Substitutions in a nanobody against 4-hydroxybenzoyl-CoA thioesterase

How does a protein grip a surface crowded with charges of both signs? This site on bacterial 4-hydroxybenzoyl-CoA thioesterase is made of helices and loops in which aspartates and glutamates lie among arginines. Such groups are already well solvated, so a binder that displaces their water must offer suitable partners in return. The binder here is a nanobody, and all structures and binding effects described are computed, not measured.

Target sequence: MKIVHHANYVRYLELARVAWMDEHDRPYRAYVAEGLHFATIRVEVDYRRSAAFDDVLEIATWMEWVRGASLRMSYAIHREGEVLAVAATEHAMVDESGRPRRIPKDRRDALATRALSRRQGA

Starting nanobody: QVKLEESGGGLVQAGGSLRLSCAASGSTLNLKRMGWFRQAPGKEREFVADINLKKGRIYYADSVKGRFTIYRDNYKNTVYLQMNSLKPEDTAVYYCNAFDKKSGKDYWGQGTQVTVSS

Predicted starting complex, target first:
Amino acid sequence: MKIVHHANYVRYLELARVAWMDEHDRPYRAYVAEGLHFATIRVEVDYRRSAAFDDVLEIATWMEWVRGASLRMSYAIHREGEVLAVAATEHAMVDESGRPRRIPKDRRDALATRALSRRQGA
Amino acid sequence: QVKLEESGGGLVQAGGSLRLSCAASGSTLNLKRMGWFRQAPGKEREFVADINLKKGRIYYADSVKGRFTIYRDNYKNTVYLQMNSLKPEDTAVYYCNAFDKKSGKDYWGQGTQVTVSS
Repeated sequence: MKIVHHANYVRYLELARVAWMDEHDRPYRAYVAEGLHFATIRVEVDYRRSAAFDDVLEIATWMEWVRGASLRMSYAIHREGEVLAVAATEHAMVDESGRPRRIPKDRRDALATRALSRRQGA
Repeated sequence: QVKLEESGGGLVQAGGSLRLSCAASGSTLNLKRMGWFRQAPGKEREFVADINLKKGRIYYADSVKGRFTIYRDNYKNTVYLQMNSLKPEDTAVYYCNAFDKKSGKDYWGQGTQVTVSS
């Protein structure tokens, strides 16, 4: 069978978000070193076409918005330029005990400059 | 350990220009990102601009976009902030920030004062 199980896309989204953070913000481990974590609170996937087992996938990733304690990421999964799925995730900042925390203001302000909502009219 | 030293601050009239410099030093630098934050009296520190030193991507705060330019010297571990069309609202202590990939830590300079008179 050459069909990718849809749960694998969720793992791919996680990897893509971590790569996005490394490029545009801080590596995820920098937040962990400060006792902060981004907990996934929402996952949305719209499956448009199936993928085969050996397909090479490209994932376009961008931040949709950032707010006081949460952020939204968007994704498009491609095979050779063809969109196979579109997705989004939302994440809330928590401490090591799982309690909600605000994203530190200086980091939230920096992240806001990366967000699509800011570039389109903020 | 990374040391950051800012320079180039001072007093300037509204509409004027200043160039800030931030020089990074240390025995095992692997800096991924450098940038500028500022803090006015009685306010929280706010983001100004940063640059990804590996890939060159640049971001600006809305309040400075079009007036400030961040750039780096590839020959040195130094970033600059060219500040044009300065306004009294730009008055603040400007802090250099750098993220070092090797240590996994953020580093901060001591700050340089920028004062824009009307």

Numbering runs sequentially along each chain and follows no antibody scheme. In the starting model, all three of the nanobody's CDR loops meet the target, as does part of its framework. Each mutant is made from the best design so far, the incumbent, and compared with it. Substitutions always refer to the nanobody. Both chains have an Asp106, so note which is meant.

1. Arg57Asn/Tyr59Ser is predicted to be severely damaging. In the starting CDR2, Arg57 forms a salt bridge with target Glu23 and rests against His24, while Tyr59 hydrogen-bonds to that histidine and lies against target Thr113 and Arg114. The mutant cannot be placed reliably on the target. Both replacements are shorter and may fall short of these partners, but their effects cannot be separated. The starting design remains the incumbent.

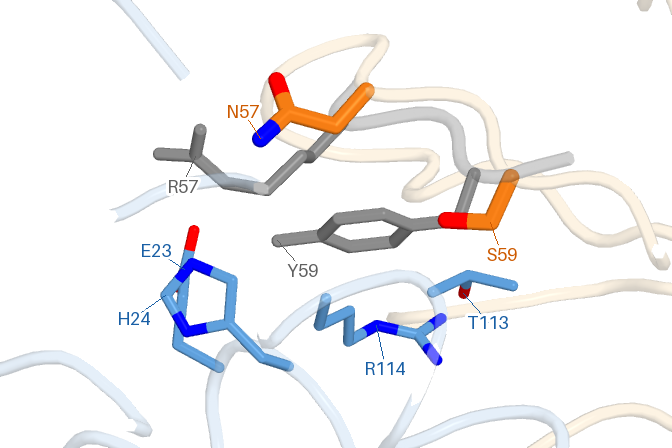
Arg57Asn/Tyr59Ser near target Glu23, His24, Thr113 and Arg114, with old side chains in gray, new ones in orange and target residues in blue. Here and below, any dashes link polar atoms that lie close in one sampled model; a bond that most other predictions lack is treated as absent in the text.

2. Arg33Ser/Tyr59Glu is expected to hurt badly. Arg33 in CDR1 hydrogen-bonds to the target backbone at Glu23 and Asp25 and touches His24, despite lying near the like charges of target Arg26 and Arg114. Serine would relieve that repulsion but probably cannot reach the backbone. The Tyr59 ring is removed too, and no dependable model of the complex emerges. Neither substitution is kept.

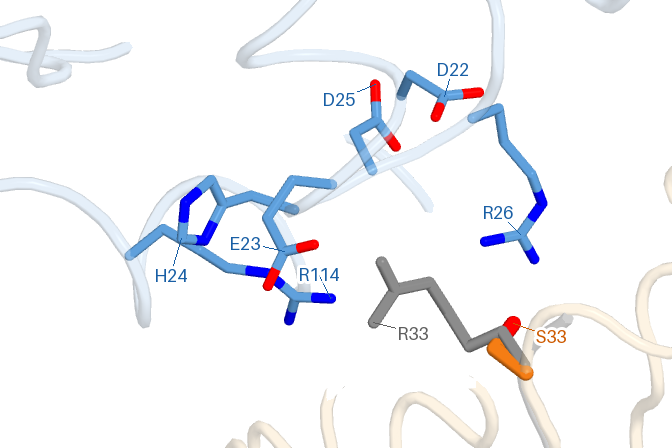
Arg33Ser, laid onto the earlier design's pose, with target residues Asp22 through Arg26 and Arg114.

3. With Arg57Trp/Asp106Met, the modelled interaction gets much weaker. The pair removes the side chains behind the salt bridges from nanobody Arg57 to target Glu23 and from nanobody Asp106, in CDR3, to target Arg26. Tryptophan and methionine offer nonpolar surface but no charge, plausibly a poor trade here. The mutant's position on the target is uncertain, and it is discarded.

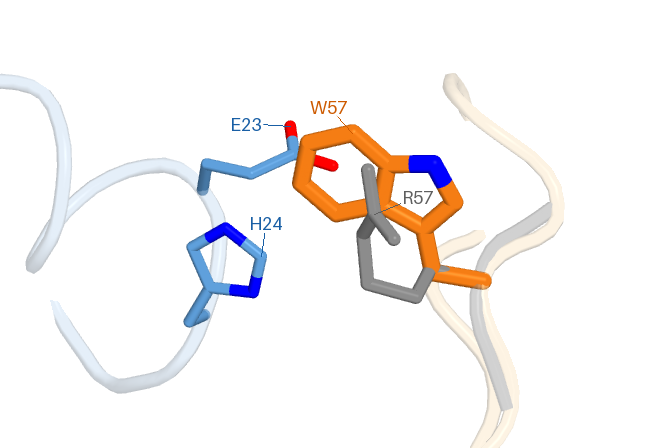
Arg57Trp, laid onto the earlier design's pose, beside target Glu23 and His24.

4. Tyr59Glu alone is predicted to diminish binding sharply. A carboxylate near target Arg114 looks attractive on paper, yet the mutant has no trustworthy bound arrangement. Tyrosine both hydrogen-bonds to target His24 and spreads a flat ring against Thr113 and Arg114, and glutamate apparently cannot replace that combination. This substitution could by itself account for the result of mutant 2, which therefore says little about nanobody Arg33. Tyr59 stays.

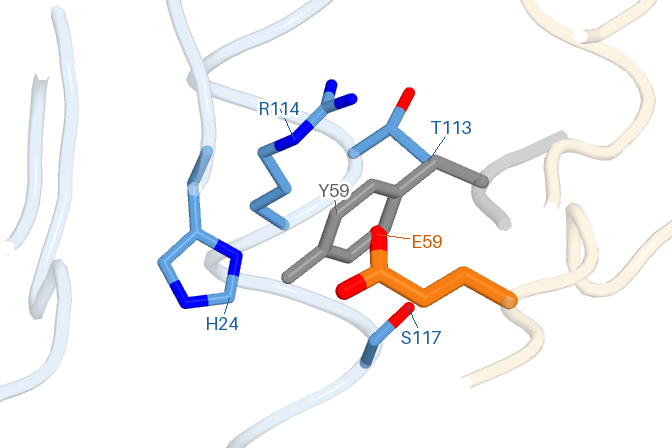
Tyr59Glu with target His24, Thr113, Arg114 and Ser117.

5. Asp50Glu/Asp106Thr is predicted to be very damaging. In the incumbent, nanobody Asp50 pairs with target Arg114 and nanobody Asp106 with target Arg26. Glutamate keeps the first charge but extends it by a methylene, which may spoil the geometry. Threonine removes the second charge, ending an unfavorable approach to target Glu34 but also the salt bridge. The complex cannot be modelled with confidence, and either substitution could be responsible. The incumbent stands.

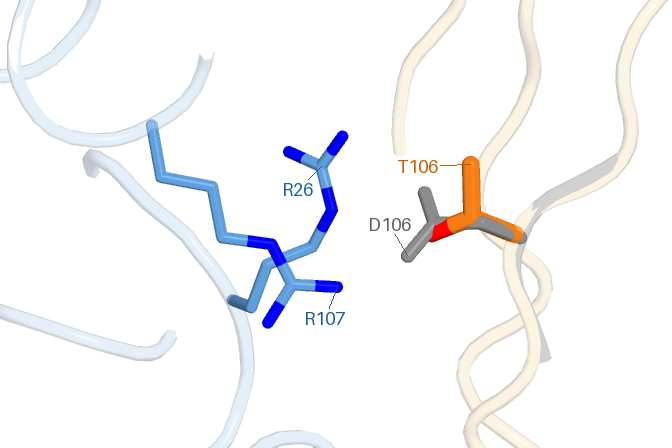
Asp106Thr, laid onto the earlier design's pose, near target Arg26 and Arg107.

6. Lys55Arg/Asp106Thr is expected to hurt considerably. Lys55 in CDR2 lies against target Glu23 and forms a salt bridge with it. Arginine conserves the charge, though in a broader, planar group, while threonine again leaves target Arg26 without its acidic partner. No reliable placement is found, and the pair is dropped. The nanobody's Asp106 is a recurring suspect, but none of these mutants changes it alone.

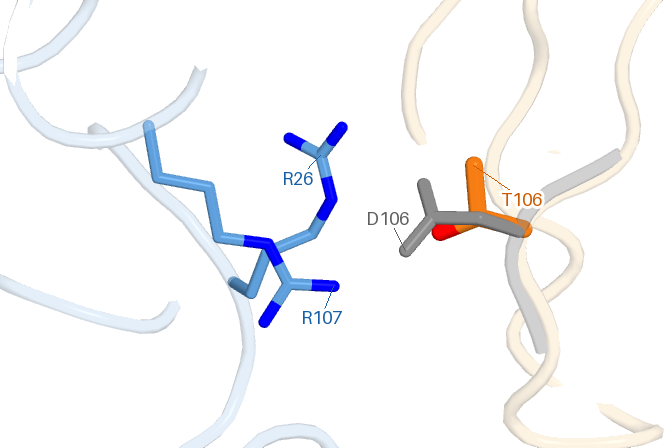
Asp106Thr from this mutant, laid onto the earlier design's pose, with target Arg26 and Arg107.

7. Gly104Asn is predicted to boost binding greatly. Gly104 in CDR3 only grazes target Ala30, whereas asparagine rests against Arg29 and Ala30 and hydrogen-bonds to the Arg29 backbone. The framework also engages more closely: nanobody Glu44 gains a salt bridge to target Lys105, nanobody Arg45 makes a backbone hydrogen bond with that lysine, and nanobody Trp108 meets target Asp106. A side chain at 104 seems to fill unused space and help seat the whole binder. This mutant becomes the incumbent.

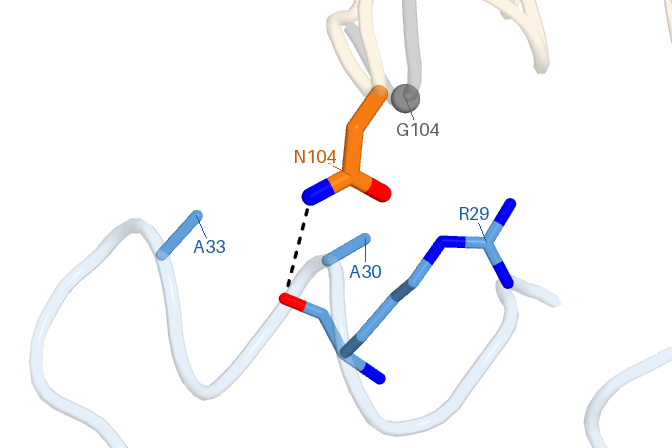
Gly104Asn against target Arg29, Ala30 and Ala33.

8. The modelled interaction becomes far weaker with Asn52Leu/Asn104Gly. Leu52 touches target His24 in place of the hydrogen bond from Asn52 to the target's Glu23 backbone, and Gly104 merely brushes target Arg29. Nanobody Arg33 loses its hold on target Glu23 and His24, and nanobody Glu44 loses its salt bridge. Nanobody Lys32 now touches target Glu23, while nanobody Glu46 comes near the like charge of target Asp109. Undoing the previous gain probably explains much of the loss, although leucine may also disturb its neighbors. Asn52 and Asn104 are retained.

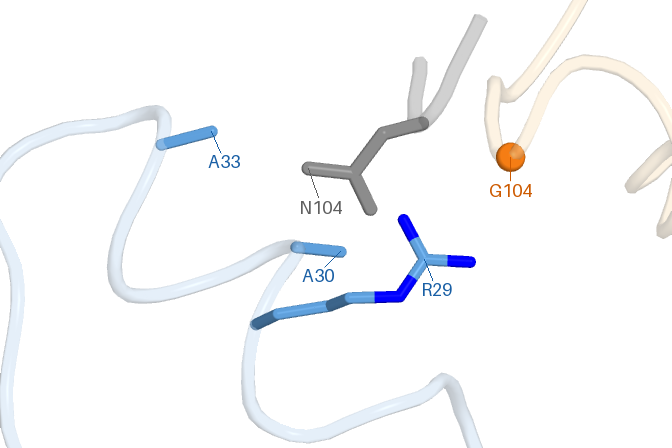
Asn104Gly beside target Arg29, Ala30 and Ala33.

9. Tyr59Arg is predicted to be highly damaging. Arginine has a planar end and can donate hydrogen bonds, but it would bring a positive charge beside target Arg114, and the mutant yields no credible complex. Since glutamate also fares poorly, the sign of the charge is unlikely to be the whole explanation. More probably, the surface formed by target His24, Thr113 and Arg114 suits tyrosine's neutral ring and hydroxyl. The incumbent is unchanged.

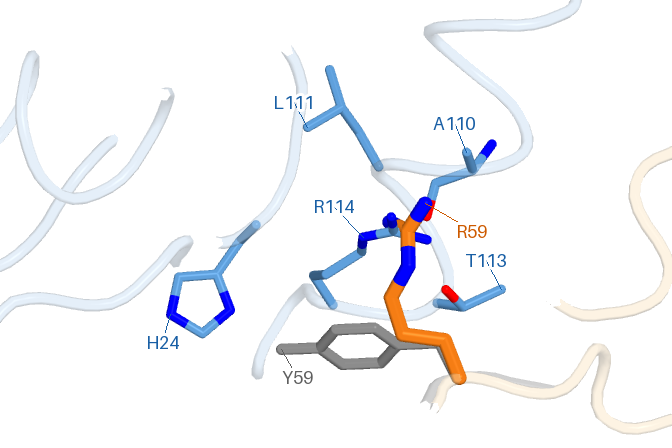
Tyr59Arg, laid onto the earlier design's pose, among target His24, Ala110, Leu111, Thr113 and Arg114.

10. Lys32Tyr/Tyr59Glu is expected to hurt a great deal. Lys32 in CDR1 supplies a salt bridge to target Asp22 that tyrosine cannot make, and glutamate again strips the ring from position 59. The binding arrangement is left undetermined. Because Tyr59Glu alone is already so costly in mutant 4, little can be inferred about position 32. Neither change is carried forward.

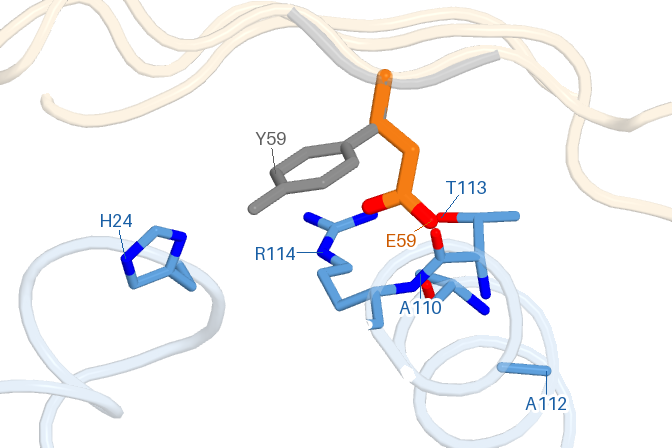
Tyr59Glu, laid onto the earlier design's pose, near target His24, Ala110, Ala112, Thr113 and Arg114.

11. Lys55Arg alone is predicted to diminish binding markedly. In the current incumbent, Lys55 touches target Glu23 without the salt bridge seen at the start. Arginine might seem an ideal partner for that glutamate, yet the mutant cannot be positioned reliably and is set aside. The contacts do not explain why. The result does warn that a conservative swap need not be harmless, and that mutant 6 cannot be blamed on Asp106Thr alone.

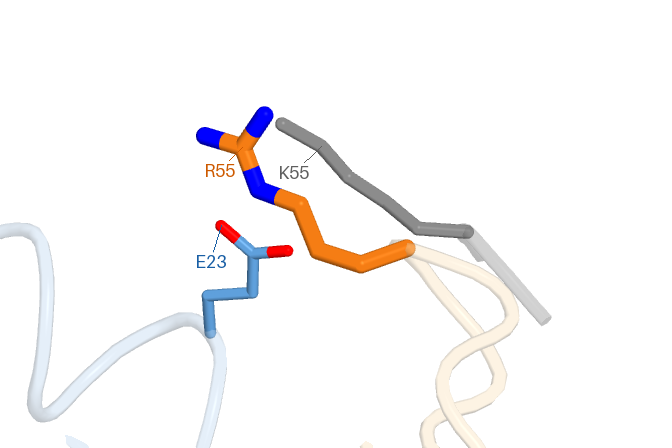
Lys55Arg, laid onto the earlier design's pose, beside target Glu23.

12. Lys55Tyr/Asn104Leu is predicted to be advantageous. Tyr55 lies against target Glu23 as the lysine did, so that contact evidently needs no positive charge. Leu104 gives up the backbone hydrogen bond but covers target Arg29 and Ala30 and extends to Ala33, while nanobody Arg33 loses its contact with target His24. Alanine methyl groups and the aliphatic stem of an arginine are natural partners for leucine, suggesting that filling this spot matters more than hydrogen bonding. The gain belongs to the pair, and both enter the new incumbent.

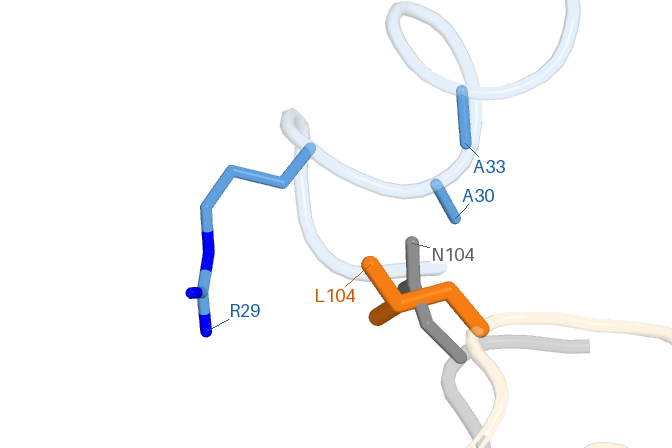
Asn104Leu against target Arg29, Ala30 and Ala33.

13. With Asn52Gly/Gly56Asn, the modelled interaction gets stronger. Gly52 gives up the hydrogen bond to the target's Glu23 backbone, position 56 makes no persistent target contact before or after, and the salt bridge from nanobody Glu44 to target Lys105 disappears. The contacts therefore do not account for the gain. Moving a glycine within CDR2 might let the loop adopt a better shape, but that is conjecture. This mutant takes over as the incumbent.

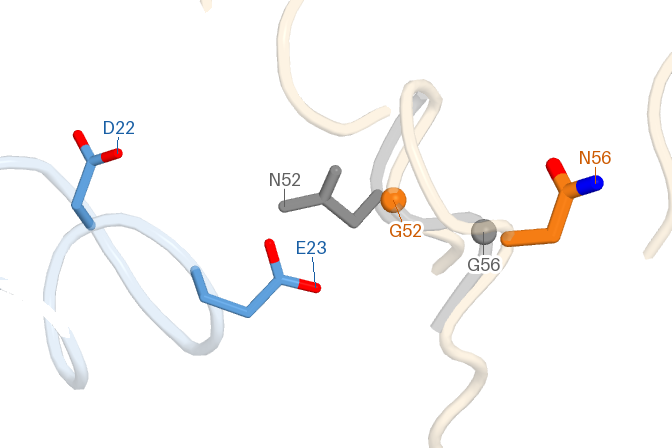
Asn52Gly/Gly56Asn with target Asp22 and Glu23.

14. Tyr55Ser/Phe99Tyr is expected to hurt substantially. Ser55 makes a hydrogen bond to target Glu23 where the ring used to rest, and Tyr99 in CDR3 touches target Arg26, Pro27 and Ala30 just as phenylalanine does. Elsewhere, the incumbent's salt bridge from Lys101 to target Asp22 is lost. The smaller side chain at 55 may cover too little, or the added hydroxyl at 99 may shift CDR3. Either way, the new hydrogen bond does not compensate, and the pair is rejected.

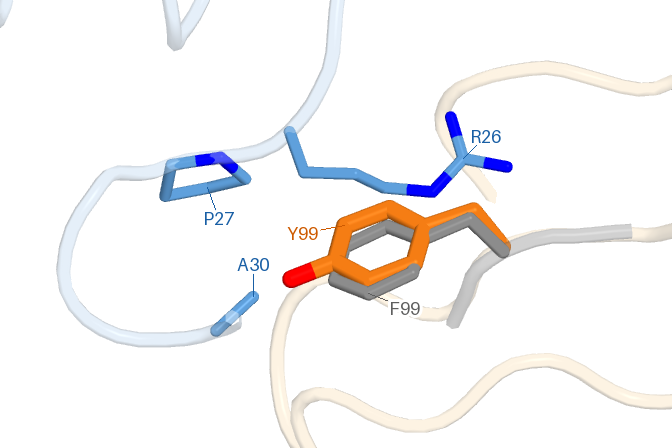
Phe99Tyr against target Arg26, Pro27 and Ala30.

15. Tyr59Leu/Phe99Pro is predicted to diminish binding drastically. Leucine is nonpolar but has neither a flat ring nor a hydroxyl for target His24. Proline removes the aromatic surface lying over target Arg26, Pro27 and Ala30 and also constrains the CDR3 backbone. No convincing complex results, and the damage cannot be apportioned. The incumbent keeps both aromatic residues.

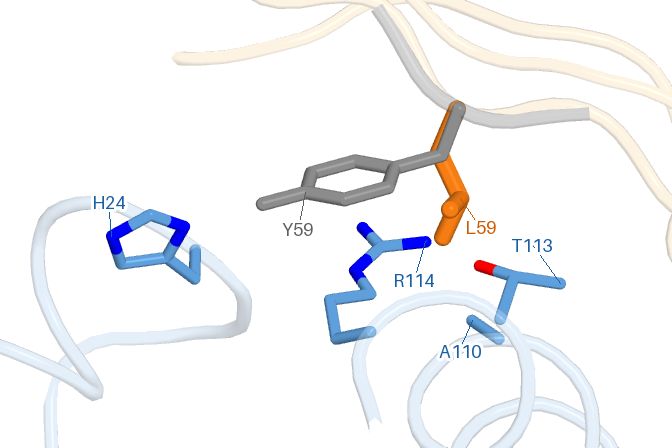
Tyr59Leu, laid onto the earlier design's pose, near target His24, Ala110, Thr113 and Arg114.

16. Asp50Arg/Asp106Thr is predicted to be severely damaging. Position 50 would now present a positive charge to target Arg114, its former salt-bridge partner, while threonine forfeits the bridge to target Arg26. Replacing attraction with repulsion in an arginine-rich region is a plausible cause, although the two changes are not separated. The mutant has no dependable bound position, and the incumbent holds.

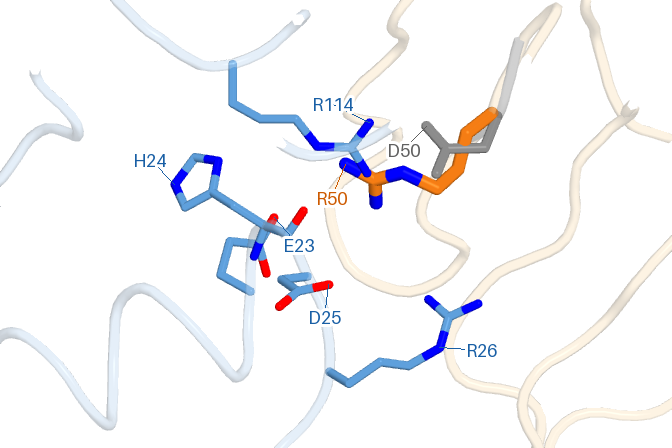
Asp50Arg, laid onto the earlier design's pose, with target residues Glu23 through Arg26 and Arg114.

The best design overall is mutant 13, which differs from the start by Asn52Gly/Lys55Tyr/Gly56Asn/Gly104Leu. It is predicted to bind much more strongly than the starting nanobody, and its interface is modelled with confidence.

Final nanobody: QVKLEESGGGLVQAGGSLRLSCAASGSTLNLKRMGWFRQAPGKEREFVADIGLKYNRIYYADSVKGRFTIYRDNYKNTVYLQMNSLKPEDTAVYYCNAFDKKSLKDYWGQGTQVTVSS

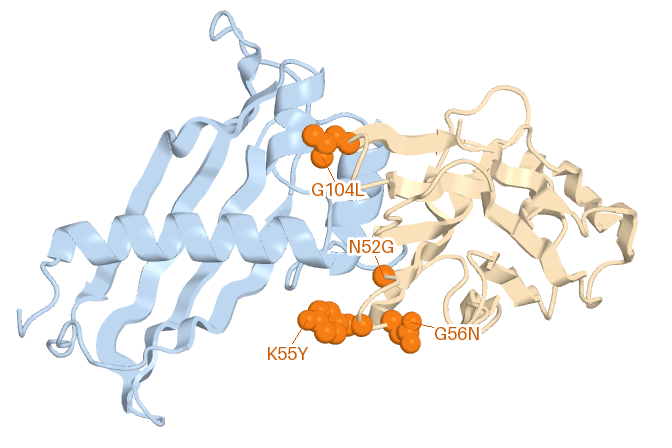
The whole final complex, with the target in pale blue, the nanobody in pale orange and side chains that differ from the start as orange spheres.

The predictions favor a binder that matches this target's charges and covers the patches between them. The clearest preferences are tyrosine at nanobody position 59, against target His24, Thr113 and Arg114, and a side chain at 104 that reaches the target helix around Arg29. Asparagine serves there, as does leucine alongside Tyr55. The best model also has phenylalanine at 99 over target Arg26, Pro27 and Ala30, and Gly52 with Asn56 in CDR2.

Around these, the favored design keeps acidic residues at 50 and 106 facing target Arg114 and Arg26, basic residues at 32 and 101 facing target Asp22, and arginines at 57 and 33 meeting the side chain and backbone of target Glu23. None of these is tested singly, so each assignment is tentative. The framework contributes untested contacts as well, including Phe47 against target Asp109, Ala110 and Thr113, and salt bridges from Arg45 and Asp62 to target Asp106 and Arg118.

The predictions argue against a charge at nanobody position 59, arginine at 55 and glycine at 104, and more cautiously against altering the aspartates that face the target's arginines. They favor a close fit at these positions over adding a charge or hydrogen bond simply because a partner lies nearby.